Biochemist: Which surface of the target does the binder cover?

Structural biologist: A largely hydrophobic patch of helices and loops, with lysines and arginines around it, on a DUF1858 domain-containing protein from Lactobacillales. The binder is a nanobody. Every structure and outcome we discuss comes from computation, not from measurement.

Biochemist: The target sequence is: MIQIKATTSVYDLVQAYPEIREIMVGIGFTKIAEPGMLNSVGRFVDLTKGARLMGIPFSTIQEAFAQAGYEVITDDK

The starting nanobody is: QVQLVESGGGLVQAGGSLRLSCAASERGAIIFAMGWFRQAPGKEREFVAAIDLESGWTDYADSVKGRFTISRDNNKNTISLQMNSLKPEDTAVYYCAAFGVEREGGRRVLNLHWGQGTQVTVSS

How do they meet?

Structural biologist: I number each chain sequentially, without an antibody numbering scheme. The nanobody's CDR1 lies against target Val45, Lys49 and Leu53. CDR2 covers Phe44 and pairs with Lys49 and Arg52, while CDR3 stretches from Lys31 and Met37 to Leu53 and Met54. Each trial is compared with the reference, the best design up to that point.

Biochemist: Start with F99V, in CDR3.

Structural biologist: It ranks about the same, so the reference stays. The binder's Phe99 rests on target Ser40 and Val41. The smaller valine keeps Val41 and exchanges Ser40 for Phe44, while binder Glu54 gains a salt bridge to Lys49. These shifts bring no net advantage.

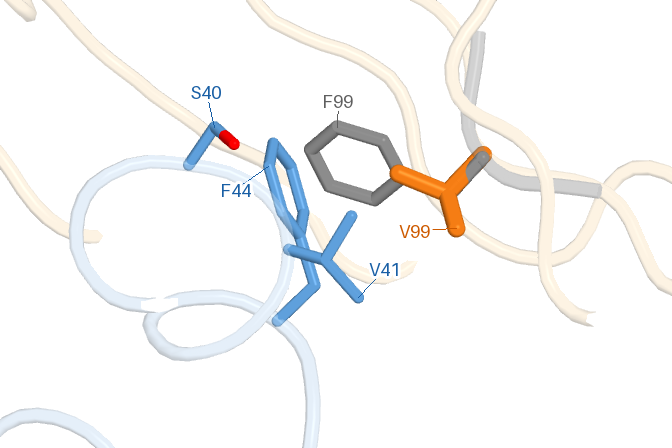
F99V beside target Ser40, Val41 and Phe44, with the old side chain in gray, the new one in orange and target residues in blue. Here and below, any dashes link polar atoms that lie close in one sampled model; the text follows the consensus of the predictions, so the two can differ.

Biochemist: What about I51Y, in CDR2?

Structural biologist: The ranking holds level, and the change is not kept. The binder's Ile51 only grazes target Phe44, and tyrosine makes no lasting contact with the target. The larger ring adds nothing to the interface.

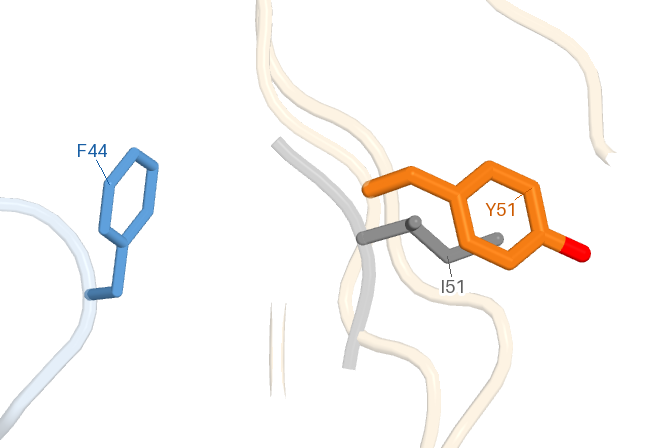
I51Y with target Phe44.

Biochemist: And D59S, further along that loop?

Structural biologist: Again it ranks about the same, so Asp59 stays. Here the binder's aspartate merely brushes target Arg43, whereas serine settles against Phe44. A marginal contact with a charged neighbour seems to be traded evenly for a small contact with the ring.

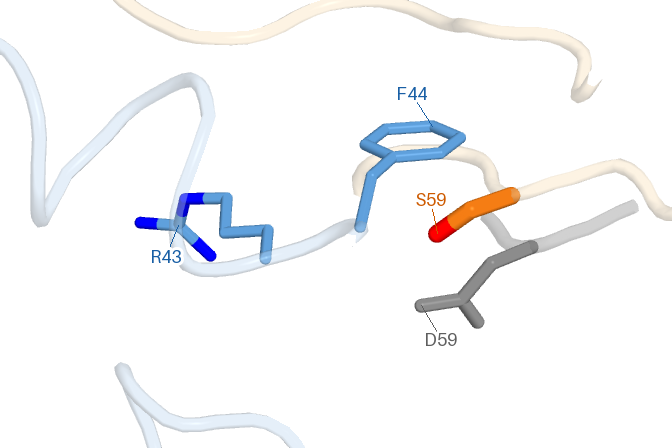
D59S near target Arg43 and Phe44.

Biochemist: How does R108F, in CDR3, fare?

Structural biologist: It ranks neither higher nor lower, and is set aside. The binder's Arg108 hydrogen-bonds to the backbone of target Leu53 and leans on Met54. Phenylalanine gives up the bond but keeps Met54. Aromatic rings suit methionine, which may make up for the loss.

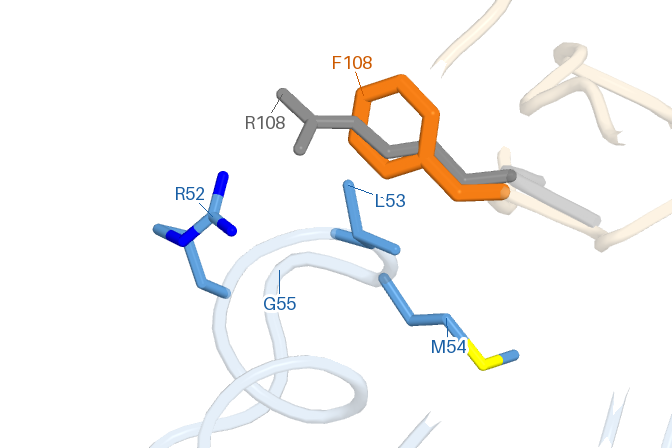
R108F alongside target Arg52, Leu53, Met54 and Gly55.

Biochemist: Take E104D, also in CDR3.

Structural biologist: The ranking is essentially unchanged, and Glu104 remains. Neither acid holds a consistent contact with the target in this comparison, so shortening the binder's side chain while keeping its charge has little to disturb.

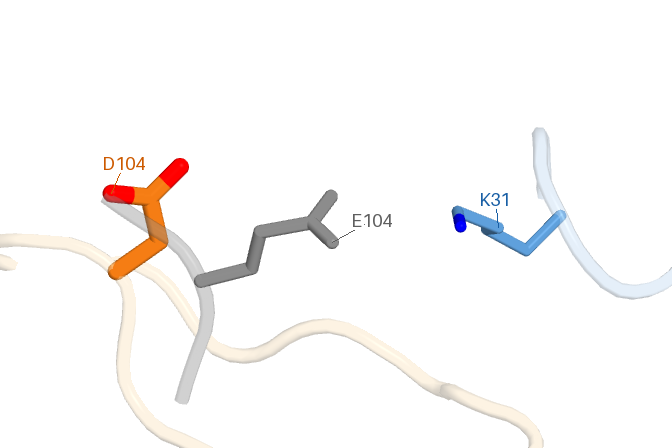
E104D with target Lys31.

Biochemist: What does L112I do, near the end of CDR3?

Structural biologist: It ranks far better and becomes the reference. The binder's Leu112 touches target Met37 and Val41. Isoleucine keeps only Met37, but nearby binder Leu110 gains target Phe29. Isoleucine branches closer to the backbone than leucine, so it may reposition the loop and seat Leu110 more snugly. That is an inference, and the contacts alone hardly explain so large a gain.

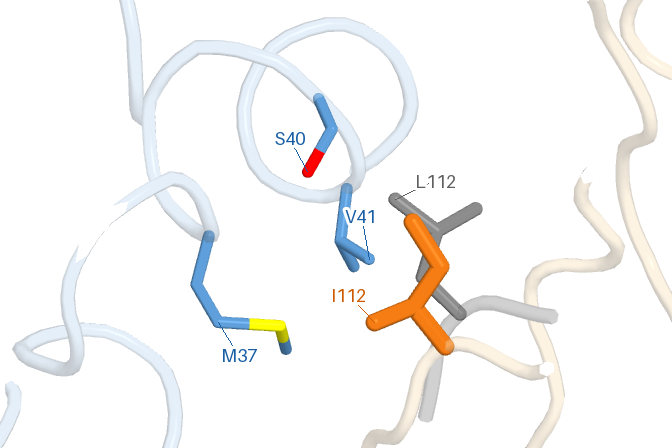
L112I beside target Met37, Ser40 and Val41.

Biochemist: With Ile112 carried forward, what happens with W57F, in CDR2?

Structural biologist: It ranks on a par with the reference, which keeps Trp57. Both the binder's tryptophan and the replacement phenylalanine lie against target Phe44. The smaller aromatic side chain appears sufficient to cover that ring.

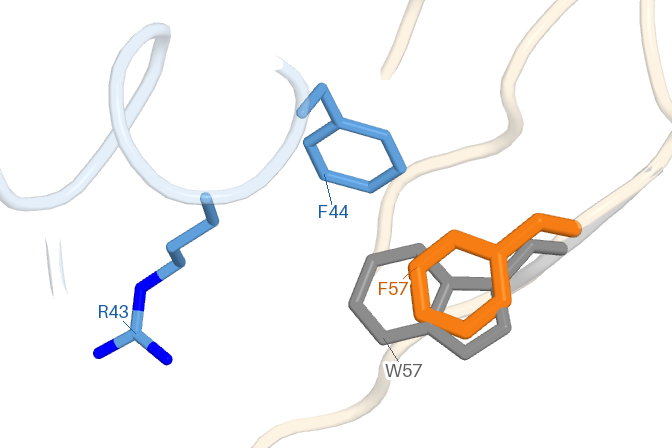
W57F next to target Arg43 and Phe44.

Biochemist: How about N111V, in CDR3?

Structural biologist: There is no real difference in rank, so it is not adopted. In the reference, binder Asn111 sits against target Lys31, while valine only skims Met37 and Val41. Binder Asp59 also loses Phe44, and Leu110 loses Leu53. The contacts don't explain why these losses cost so little.

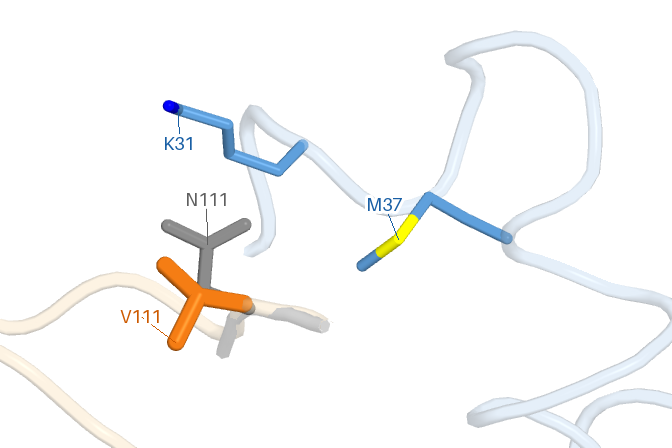
N111V with target Lys31 and Met37.

Biochemist: And D52A, in CDR2?

Structural biologist: That ranks far worse and is discarded. The binder's Asp52 forms a salt bridge with target Lys49 and also touches Phe44. Alanine, short and uncharged, does neither. Binder Asp59 loses both Phe44 and the salt bridge it makes to Arg43 in this reference, and Leu110 leaves Phe29. Asp52 probably helps hold the nanobody in position as well as answering the lysine's charge.

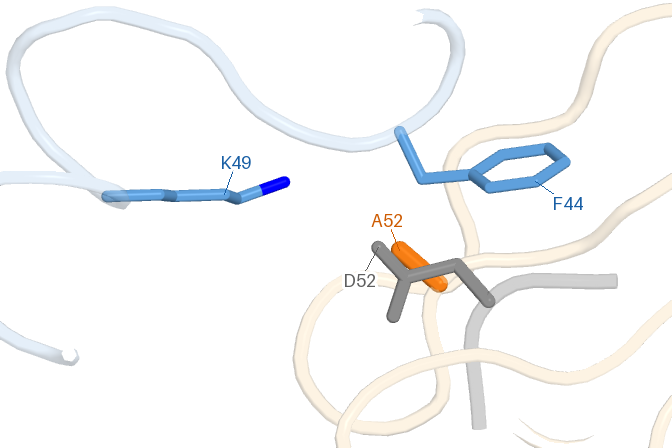
D52A beside target Phe44 and Lys49.

Biochemist: Back at position 57, what comes of W57V?

Structural biologist: It ranks lower, so tryptophan stays. The binder's Trp57 covers target Phe44, but valine has no stable hold on the target, and binder Asp52 loses Phe44 too. Since phenylalanine is tolerated here, the position seems to need the reach and flat face of a ring, beyond simply being hydrophobic.

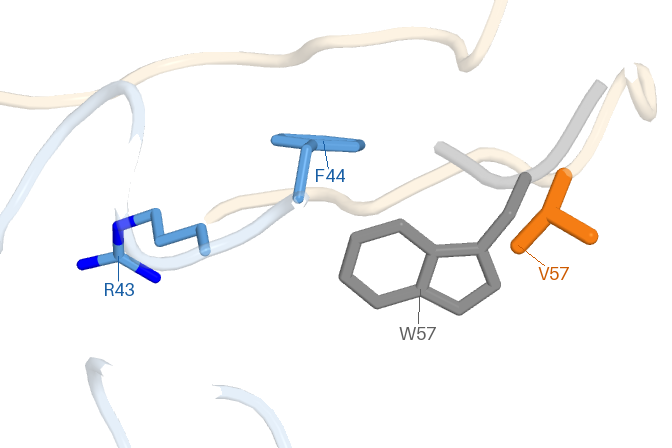
W57V next to target Arg43 and Phe44.

Biochemist: What about F99I, in CDR3?

Structural biologist: The design ranks worse, and the reference stands. Binder Phe99 now spans target Ser40, Val41 and Phe44, of which isoleucine retains only Val41. Binder Asp52 also comes off Phe44, and Leu110 off Phe29. Size alone is an unlikely cause, because the smaller valine is neutral, although that comparison is with the starting design.

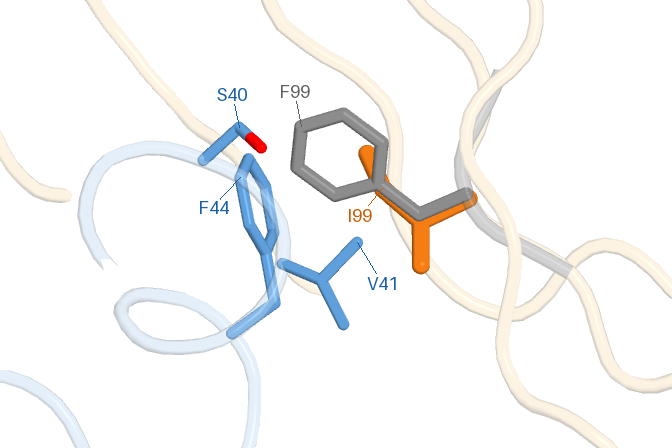
F99I beside target Ser40, Val41 and Phe44.

Biochemist: How does V109P, in the same loop, come out?

Structural biologist: It ranks far lower and is dropped. The binder's Val109 rests against target Lys31, and proline loses that contact. Binder Glu104 loses the salt bridge it makes to Lys31 in this reference, Arg108 leaves Met54, and Asp52 leaves Phe44. Proline restricts the backbone and has no amide hydrogen to donate, so it plausibly bends CDR3 out of the shape its neighbours need.

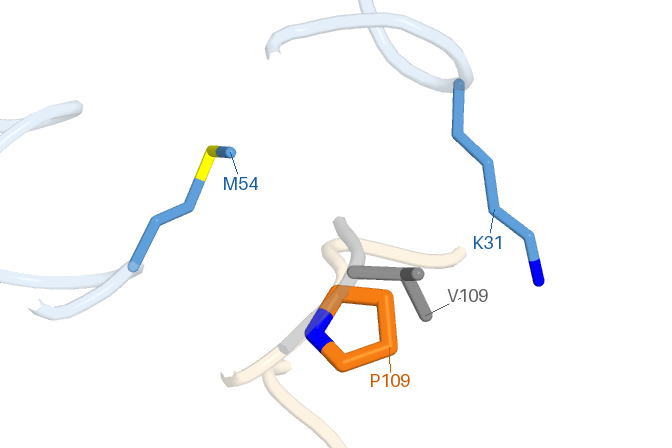
V109P with target Lys31 and Met54.

Biochemist: Turn to CDR1 and F32M.

Structural biologist: This ranks far worse, so Phe32 is retained. The binder's ring lies on target Val45 and Leu53, while methionine holds only Leu53. In CDR2, Asp52 and Trp57 both lose target Phe44, and Asp59 loses its pairing with Arg43. A broad, rigid ring may brace this hydrophobic area in a way that a flexible chain cannot.

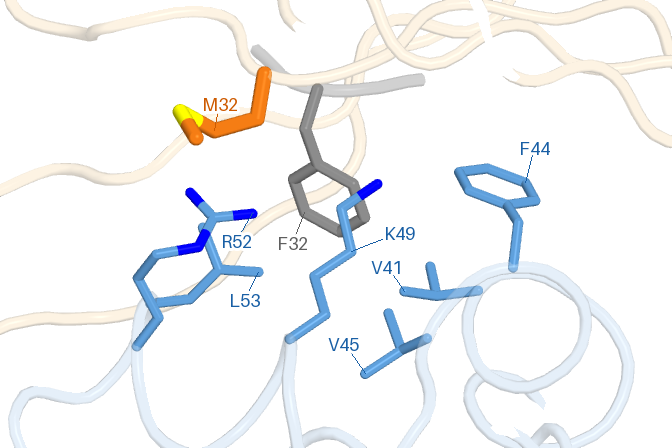
F32M among target Val41, Phe44, Val45, Lys49, Arg52 and Leu53.

Biochemist: What happens with F99G, which removes that side chain altogether?

Structural biologist: It ranks about level, and the reference is unchanged. Where binder Phe99 meets target Ser40, Val41 and Phe44, glycine only glances off Phe44. That target ring gains the binder's Phe37 and Ala97 as partners and loses Asp52 and Trp57. Binder Asp59 parts from Arg43 and comes near the like charge of target Asp12.

The interface appears to rearrange, perhaps with the new contacts offsetting the losses. With glycine and valine neutral but isoleucine worse, position 99 follows no simple rule.

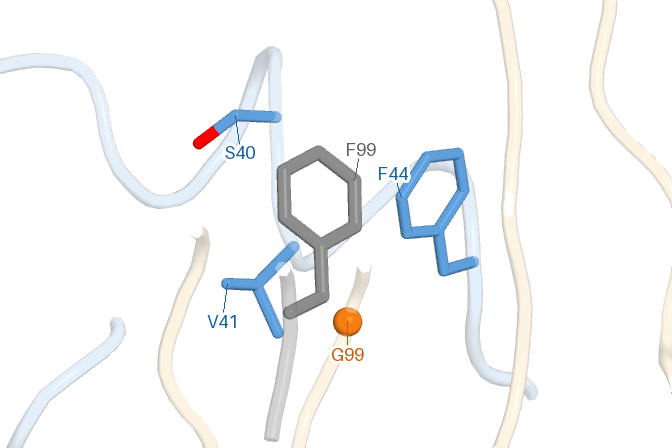
F99G beside target Ser40, Val41 and Phe44.

Biochemist: And E54L, in CDR2?

Structural biologist: It ranks far below the reference and is not kept. The binder's Glu54 makes salt bridges to target Lys49 and Arg52, whereas leucine engages nothing consistently. Binder Ala33 and Asp59 also slip off Phe44. Together with D52A, this suggests that the positively charged helical stretch needs acidic partners.

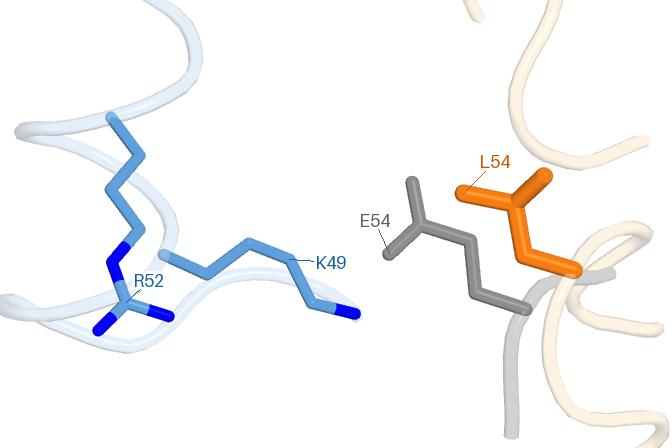
E54L with target Lys49 and Arg52.

Biochemist: What does I51F give, also in CDR2?

Structural biologist: A far worse ranking, so Ile51 stays. The binder's isoleucine has just a faint contact with target Phe44, and phenylalanine has none that persists. Binder Phe47 gains Phe44, but Ala33 and Asp52 lose it, and Asp59 loses its salt bridge to Arg43. The effect looks indirect. The similarly bulky tyrosine is neutral in the starting design, and the contacts don't settle whether the side chain or the different reference accounts for the contrast.

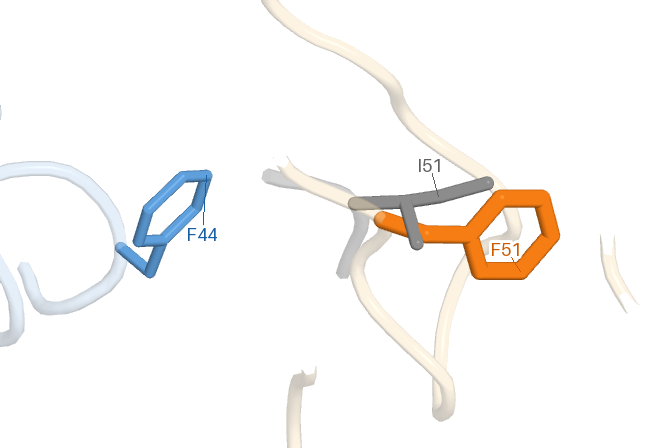
I51F with target Phe44.

Biochemist: How does G100V, in CDR3, compare?

Structural biologist: It ranks better and becomes the reference, joining L112I. Neither glycine nor valine at this binder position keeps any contact with the target, so the contacts offer no explanation. Valine allows fewer backbone conformations than glycine and might steady the loop, but that is conjecture.

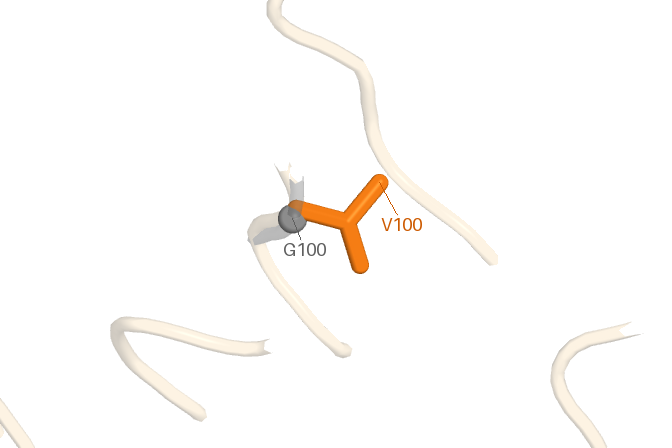
G100V, with no target residue close enough to be drawn.

Biochemist: With Val100 in place, what about A33W, in CDR1?

Structural biologist: It ranks worse, and alanine is kept. The binder's Ala33 touches target Phe44, and tryptophan extends that to Ser40 and Val41. Binder Phe37 gains Met37, and Phe47 gains Ser40. However, binder Phe32 shifts onto Val41 and loses Phe44, Val45 and Lys49. The bulky side chain seems to dislodge its neighbour, at a cost the added contacts do not repay.

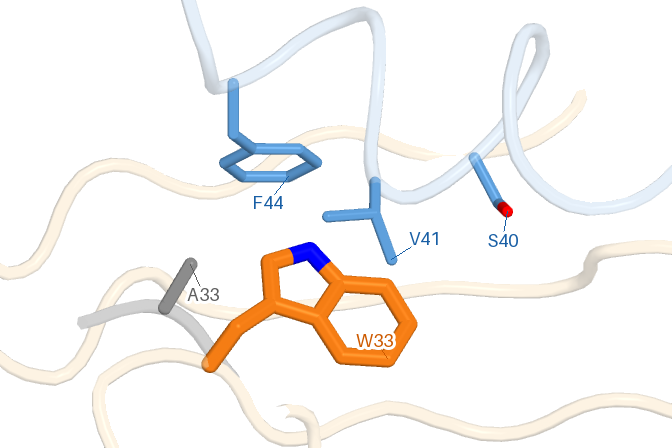
A33W beside target Ser40, Val41 and Phe44.

Biochemist: Which design is best overall?

Structural biologist: The one carrying G100V/L112I. It ranks far better than the start, and its interface is predicted with confidence. Its sequence is: QVQLVESGGGLVQAGGSLRLSCAASERGAIIFAMGWFRQAPGKEREFVAAIDLESGWTDYADSVKGRFTISRDNNKNTISLQMNSLKPEDTAVYYCAAFVVEREGGRRVLNIHWGQGTQVTVSS

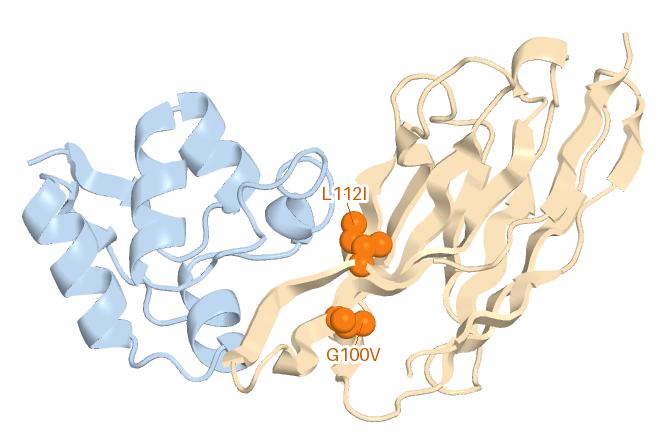
The whole final complex, with the target in pale blue, the binder in pale orange and the side chains that differ from the start as orange spheres.

Biochemist: So what does this target want from a binder?

Structural biologist: The predictions favor enclosing target Phe44 and covering the hydrophobic surface beside it. On the binder, that means phenylalanine at 32, reaching Val45 and Leu53, an aromatic ring at 57 and a small side chain at 33. They also favor acids at binder positions 52 and 54, facing target Lys49 and Arg52.

In CDR3, they favor isoleucine at 112 against target Met37 and valine at 100, which makes no direct contact. Binder Leu110 spreads over target Phe29, Val41, Val45, Leu53 and Met54, though no trial varies it. Binder positions 59, 104, 108 and 111 each tolerate the one substitution tried.

The predictions argue against removing the acid at 52 or 54, and against methionine at 32, tryptophan at 33, phenylalanine at 51, valine at 57, isoleucine at 99 and proline at 109. Each of these also costs contacts elsewhere in the binder, so a side chain is best judged by what its neighbours keep as well as by what it touches itself.